Client: The target is thioredoxin: MESAESFRETVASNDRVVVDYFADWCGPCEQQTPILEELAGTVDAPVLGVDTDEHNDLAAEAGVRSIPTVAVYHDGEEVERFVGVTGADEIRAALA

The starting binder is this nanobody: QVQLQESGGGLVQAGGSLRLSCAASGSTSNIYRMGWYRQAPGKEREFVATISRGGSANYADSVKGRFTISRDNAKNTVYLQMNSLKPEDTAVYYCAVRESTGGLLSYPFNYWGQGTQVTVSS

Where do they meet?

Consultant: Every structure and outcome here is a computed prediction, not a measurement. Numbering is sequential along each chain, with no antibody scheme. The binder's CDR3 loop pairs its backbone with the target strand from Val47 to Asp51, while CDR1 and CDR2 face the target's acidic Asp24 and Glu30.

Client: Taking that as the working design, what happens with Ser106 to Glu and Tyr107 to Gly?

Consultant: The candidate ranks far worse, with no reliable pose. Tyr107 normally hydrogen-bonds to target Asp20 and lies against Leu36, Val47 and Leu48, whereas Ser106 only grazes the surface. Losing the ring is the likelier problem, though the substitutions come together.

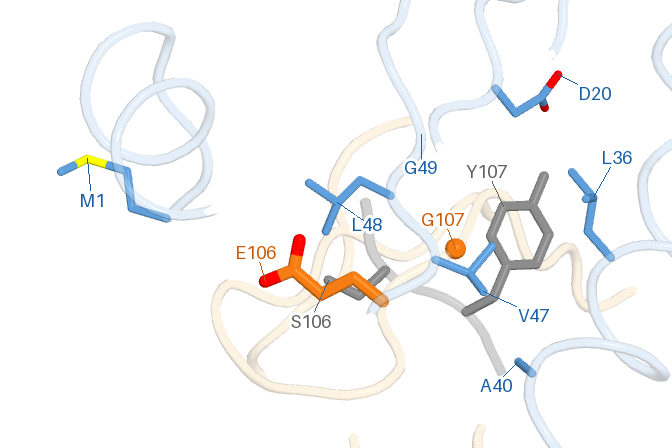
Tyr107 to Gly and Ser106 to Glu near target Asp20, Leu36 and Val47, with old side chains gray, new ones orange and target residues blue. Throughout, dashed lines are the polar contacts of just the one model drawn; the discussion ignores those that don't recur across predictions.

Client: What about Ile51 to Lys with Phe109 to His?

Consultant: That ranks worse, and its placement is uncertain. Ile51 has no steady target contact, while Phe109 rests on target Glu37 and bonds to it through the backbone. Lysine might disturb the nanobody's fold, or the more polar histidine might pack less well.

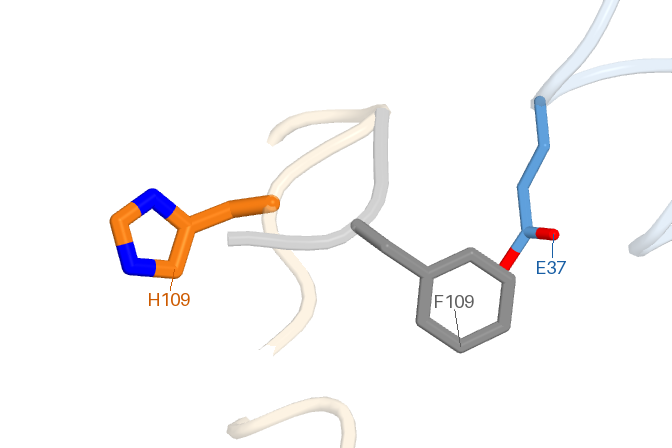
Phe109 to His beside target Glu37.

Client: And Asn58 to Tyr with Pro108 to Glu?

Consultant: By the model, it is less likely to bind. Tyr58 trades asparagine's contacts with target Glu30 and Gln31 for Pro34, and Glu108 still meets target Ala40. Binder Thr50 and Phe109 lose their hydrogen bonds to target Glu30 and Glu37, which may outweigh some added packing elsewhere.

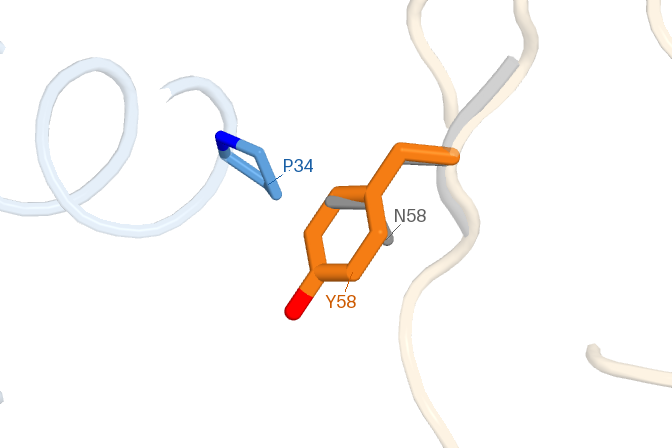
Asn58 to Tyr beside target Pro34, with the old binder laid onto the new pose.

Client: How do Ser52 to Thr and Phe109 to Ile fare?

Consultant: They rank far lower, without a dependable pose. Ser52 ordinarily hydrogen-bonds to target Asp24, and Phe109 lies on target Glu37. Both replacements branch close to the backbone and could crowd those contacts, but neither can be singled out.

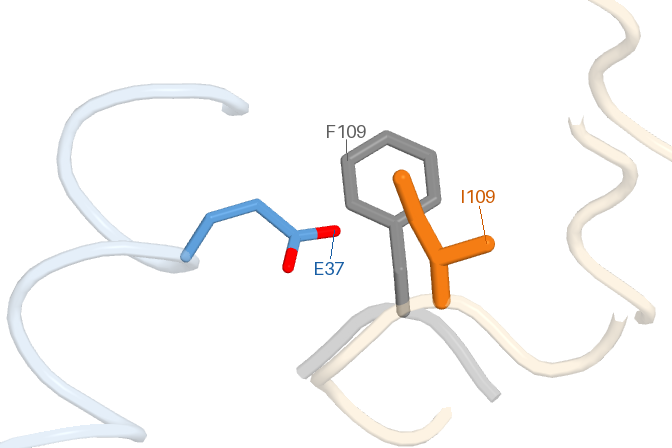
Phe109 to Ile beside target Glu37.

Client: What of Tyr32 to His, Ser52 to Asp and Arg98 to Asn?

Consultant: This candidate ranks better and becomes the working design. His32 keeps tyrosine's contact with target Phe22 and its hydrogen bond to Asp24. Asp52 replaces a hydrogen bond with a negative charge near target Asp24 and Glu30, and Asn98 gives up a salt bridge to target Glu37. Both look costly, but binder Arg53 gains salt bridges to target Asp24 and Asp51, which may compensate.

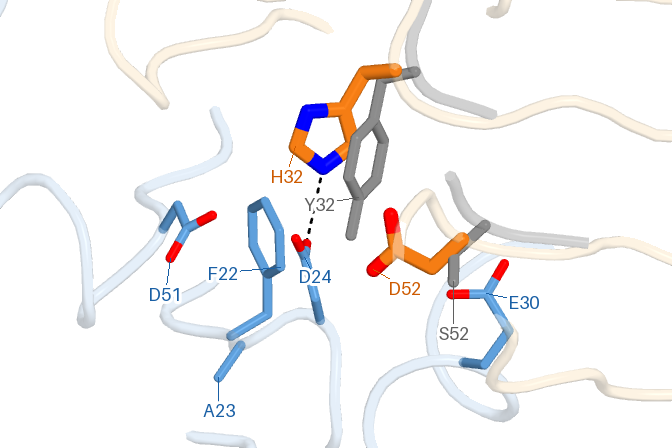
Ser52 to Asp and Tyr32 to His near target Phe22, Asp24 and Glu30.

Client: Suppose we add Arg33 to Lys, Ser56 to Arg and Pro108 to Leu?

Consultant: That is predicted to diminish binding. Lys33 leaves target Glu30 and Thr33 for a salt bridge with Glu37. Arg56 pairs with target Glu30 in place of serine's bond to the Asp24 backbone, and Leu108 stays on target Ala40. Binder His32 and Phe47 lose their contacts, suggesting that the new charge pairs unsettle their surroundings.

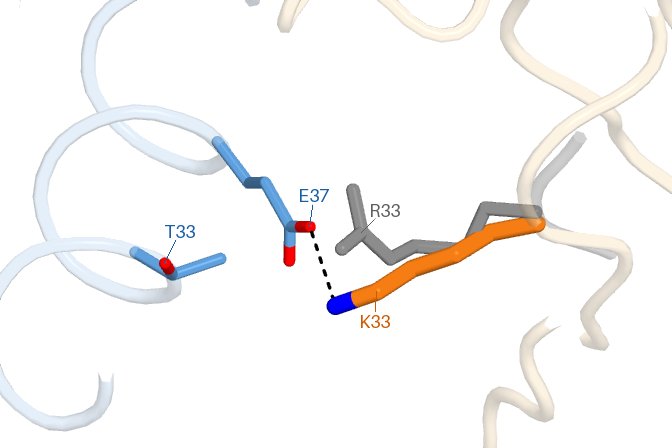
Arg33 to Lys near target Thr33 and Glu37, with the old binder laid onto the new pose.

Client: And Asp52 to Asn with Tyr107 to Trp?

Consultant: The pair ranks higher, and both enter the working design. Neutral Asn52 removes the like-charge encounter and hydrogen-bonds to target Glu30 and the Asp24 backbone. Trp107 loses tyrosine's hydrogen bond to target Asp20 but packs against it and Gly49, bonds to the Thr33 backbone and keeps the pairing with Val47. Charge relief and a broader ring could each contribute.

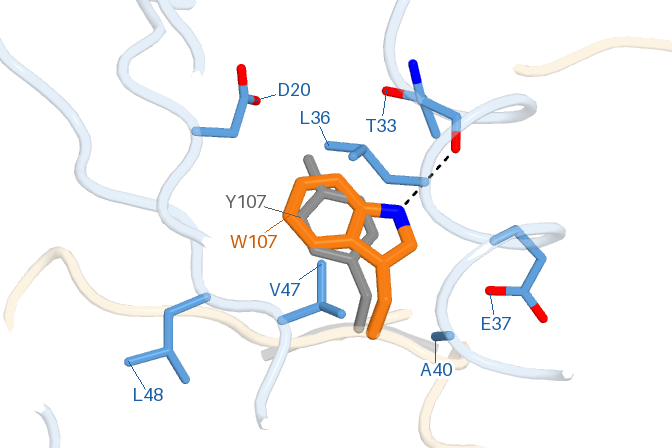
Tyr107 to Trp among target Asp20, Thr33, Leu36 and Val47.

Client: What do Ser56 to Thr and Gly103 to Asn do?

Consultant: They make binding far less likely, by the model, and no convincing pose emerges. In the working design, Ser56 bonds to the backbone of target Asp24, and the Gly103 backbone bonds to target Asp51 and Glu54. A side chain on that glycine might hinder the loop's close approach.

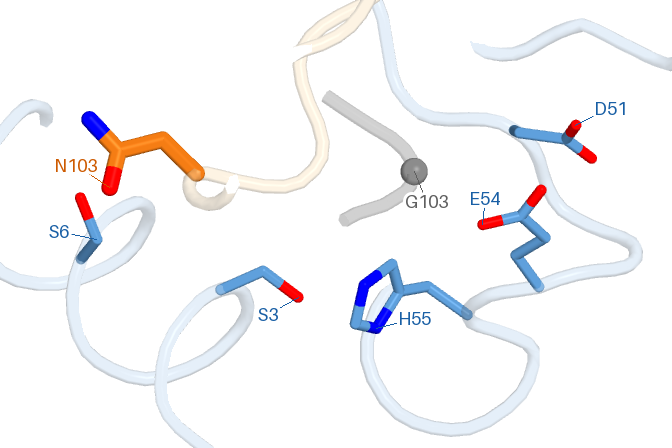
Gly103 to Asn near target Asp51, Glu54 and His55, with the candidate laid onto the earlier pose.

Client: How about Leu104 to Trp and Phe109 to Tyr?

Consultant: That candidate ranks far worse. Trp104 keeps leucine's contacts with target Ser3, Phe7 and Val50 and adds Ser6 and Leu48. However, Tyr109 loses target Thr33, and binder Trp107 loses its hold on target Asp20, Thr33 and Gly49. Extra bulk in one part of the loop may unseat another.

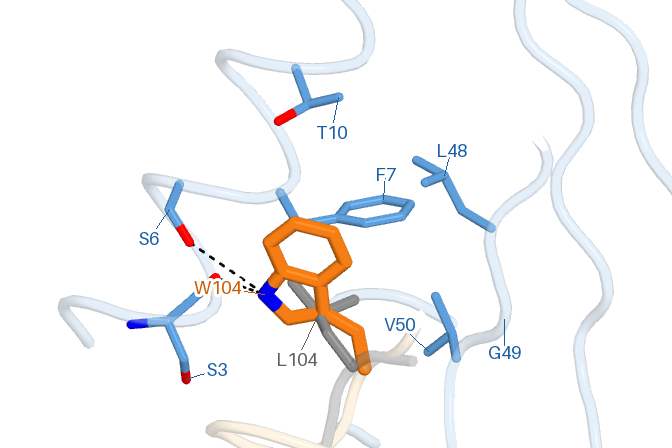
Leu104 to Trp among target Ser3, Ser6, Phe7 and Val50.

Client: And Arg33 to Thr with Gly103 to Pro?

Consultant: Predicted binding diminishes sharply. Short, neutral Thr33 loses arginine's salt bridge to target Glu30 and hydrogen bond to target Thr33. Pro103 retains the backbone bond to target Asp51 but not Glu54, and neighbouring binder Gly102 loses its bond to target His55. Both the missing charge and a stiffer loop are plausible costs.

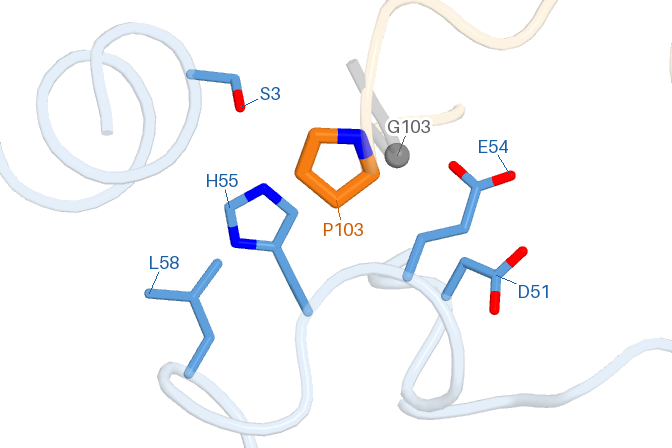
Gly103 to Pro near target Ser3, Asp51 and His55.

Client: What follows from Gly102 to Leu and Gly103 to Phe?

Consultant: The candidate ranks far lower and cannot be placed with confidence. These glycines use their backbones to reach target His55, Asp51 and Glu54. Two bulky side chains may obstruct the bend that allows this.

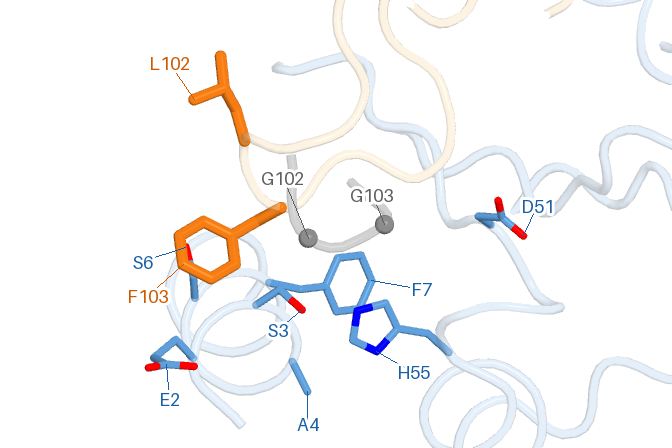
Gly102 to Leu and Gly103 to Phe near target Ser3, Asp51 and His55, with the candidate laid onto the earlier pose.

Client: What about Arg53 to Tyr with Ser56 to Thr?

Consultant: Together they are predicted to boost binding, and both join the working design. Thr56 keeps serine's bond to the backbone of target Asp24. Tyr53 merely brushes that residue, giving up arginine's salt bridges to target Asp24, Asp51 and Glu54, so the contacts do not explain the gain. Threonine's acceptance here does point toward Gly103 to Asn as the trouble in their earlier pairing.

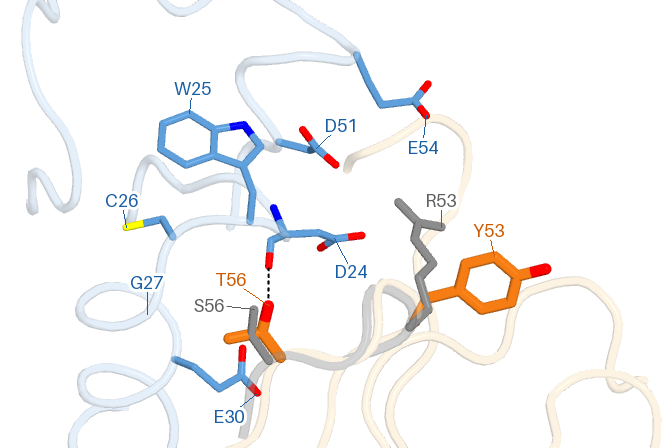
Arg53 to Tyr and Ser56 to Thr near target Asp24, Glu30, Asp51 and Glu54.

Client: And Gly103 to Gln with Leu104 to Arg?

Consultant: This ranks far worse, leaving no trustworthy pose. Leu104 normally nestles among target Met1, Ser3, Val50 and His55. A long, charged arginine probably suits that partly nonpolar patch poorly, and Gln103 may disturb the backbone pairing with target Asp51.

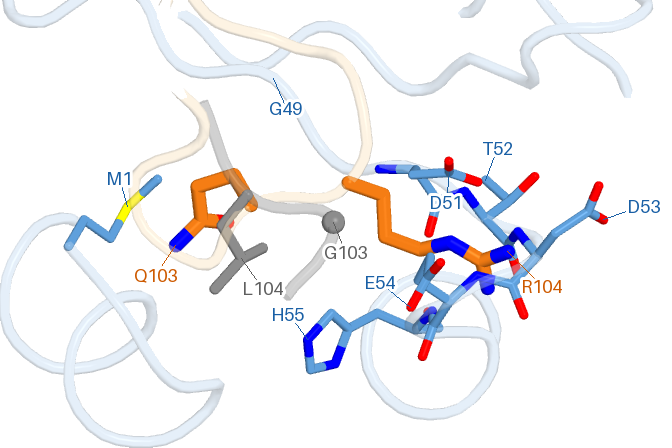
Gly103 to Gln and Leu104 to Arg near target Met1, Asp51 and His55, with the candidate laid onto the earlier pose.

Client: How do Gly103 to Ser and Leu105 to Ile compare?

Consultant: They rank far lower, and the pose is unresolved. In the working design, Leu105 touches target Phe22 and pairs with the Gly49 backbone, close to where Gly103 pairs with target Asp51. Both changes are modest, which suggests that at least one position has little room for adjustment.

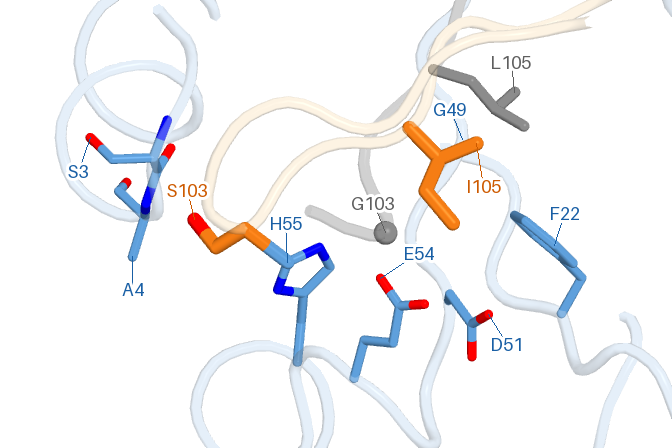
Gly103 to Ser and Leu105 to Ile near target Phe22, Gly49 and Asp51.

Client: What of Ile51 to Leu, Leu104 to Asp and Leu105 to Arg?

Consultant: By the model, this candidate is far less likely to bind, and it finds no settled position. Ile51 hardly meets the target, but the two leucines cover target Val50 and Phe22. Burying charges against those nonpolar side chains is the likely penalty.

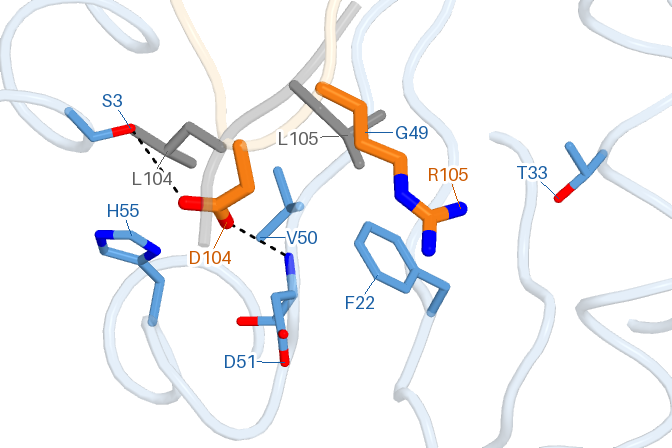
Leu104 to Asp and Leu105 to Arg near target Phe22, Gly49 and Val50.

Client: And Asn52 to Ser, Thr56 to Ser and Leu105 to Phe?

Consultant: The combination ranks far worse. Both serines keep the bonds to the backbone of target Asp24, but Ser52 lacks asparagine's reach to target Glu30. Phe105 preserves leucine's contacts, while binder Trp107 loses target Asp20 and Thr33, and binder Asn58 loses a bond to the target's Glu30 backbone. Looser contact in CDR2 or crowding in CDR3 could be responsible.

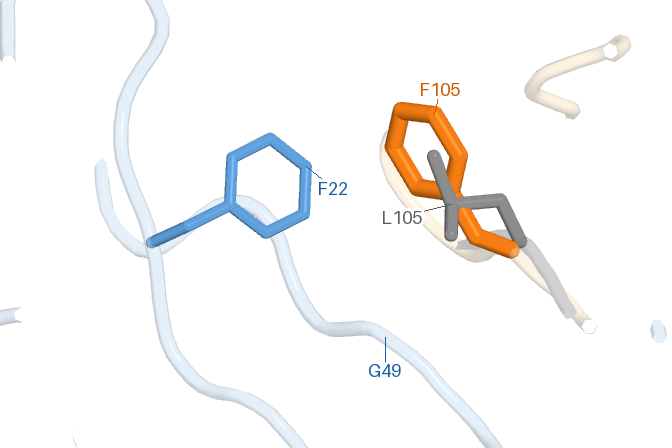
Leu105 to Phe beside target Phe22 and Gly49.

Client: What happens with Arg33 to Lys and Pro108 to Val?

Consultant: They are predicted to diminish binding greatly, with no credible pose. Lysine keeps the charge but lacks arginine's broad hydrogen-bonding group, which may be needed to engage both target Glu30 and Thr33. Valine also removes proline's backbone constraint beside target Ala40, so the cause stays open.

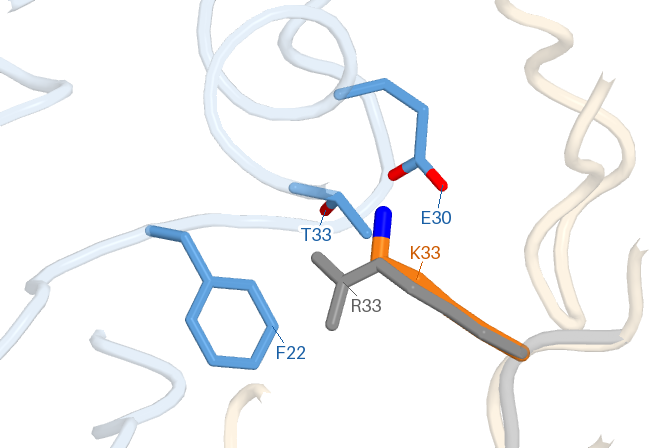
Arg33 to Lys near target Phe22, Glu30 and Thr33, with the candidate laid onto the earlier pose.

Client: How about Leu104 to Thr, Trp107 to Phe and Phe109 to Tyr?

Consultant: That candidate ranks far lower. Thr104 only skims the patch that leucine fills. Phe107 loses tryptophan's packing against target Asp20 and Gly49 and its bond to the Thr33 backbone, and Tyr109 also loses target Thr33. Smaller side chains at 104 and 107 probably leave the site underfilled.

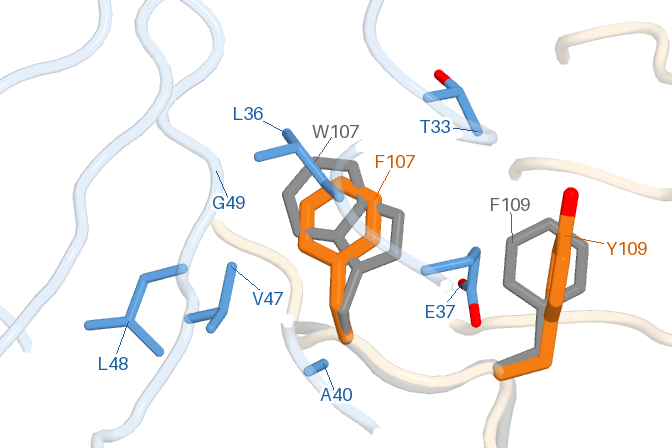
Trp107 to Phe and Phe109 to Tyr near target Thr33, Leu36 and Glu37.

Client: And Gly102 to Asp, Leu105 to Ile and Phe109 to Met?

Consultant: It ranks about the same, so the working design stays. Asp102 keeps the backbone bond to target His55, Ile105 keeps the contacts with target Phe22 and Gly49, and Met109 holds target Glu37 while losing Thr33. Since isoleucine is tolerated here, Gly103 to Ser looks the likelier culprit in their shared candidate.

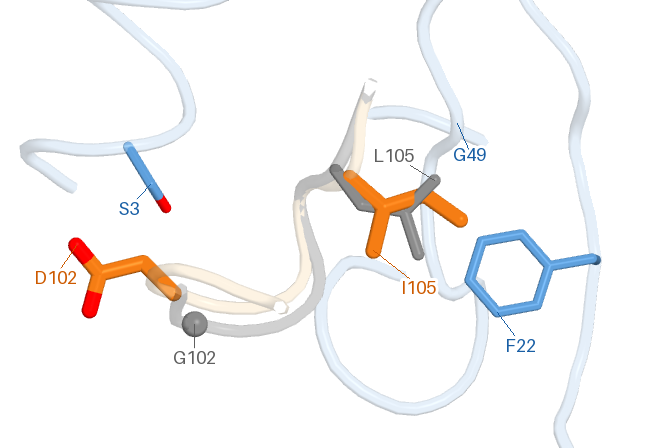
Gly102 to Asp and Leu105 to Ile near target Ser3, Phe22 and Gly49.

Client: Which design ranks best overall?

Consultant: The working design, which ranks far better than the start and has a confidently predicted interface. It carries Tyr32 to His, Ser52 to Asn, Arg53 to Tyr, Ser56 to Thr, Arg98 to Asn and Tyr107 to Trp.

Its sequence is: QVQLQESGGGLVQAGGSLRLSCAASGSTSNIHRMGWYRQAPGKEREFVATINYGGTANYADSVKGRFTISRDNAKNTVYLQMNSLKPEDTAVYYCAVNESTGGLLSWPFNYWGQGTQVTVSS

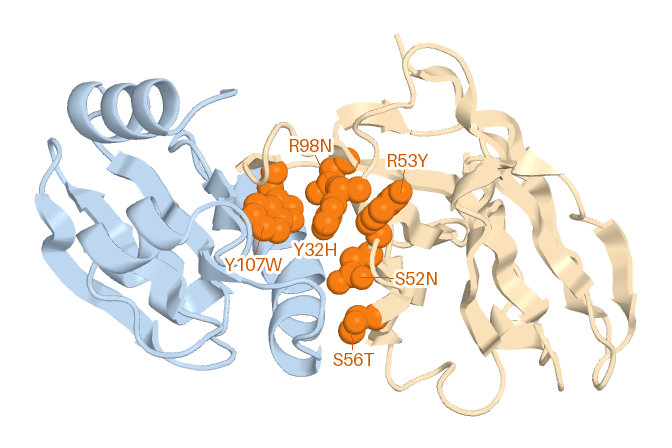
The whole final complex, with the target pale blue, the binder pale orange and side chains that differ from the start as orange spheres.

Client: So what does this target want from a binder?

Consultant: The predictions favor a CDR3 backbone paired with target Val47, Gly49 and Asp51. Because substitutions always come in groups, individual preferences are inferences. On the binder, they point to glycine at 103, leucine at 104, an aliphatic side chain at 105, and a large ring that can donate a hydrogen bond at 107, preferably tryptophan. Positions 102 and 109 allow some latitude, accepting aspartate and methionine respectively.

Facing target Asp24 and Glu30, the predictions favor hydrogen-bond donors: the binder's His32, Arg33, Asn52 and Thr56. More salt bridges do not reliably rank higher, even on this acidic surface. The changes to avoid, by the model, are replacing binder Gly103 or Arg33, putting charge at 104 or 105, resizing Leu104, and shrinking or removing the ring at 107.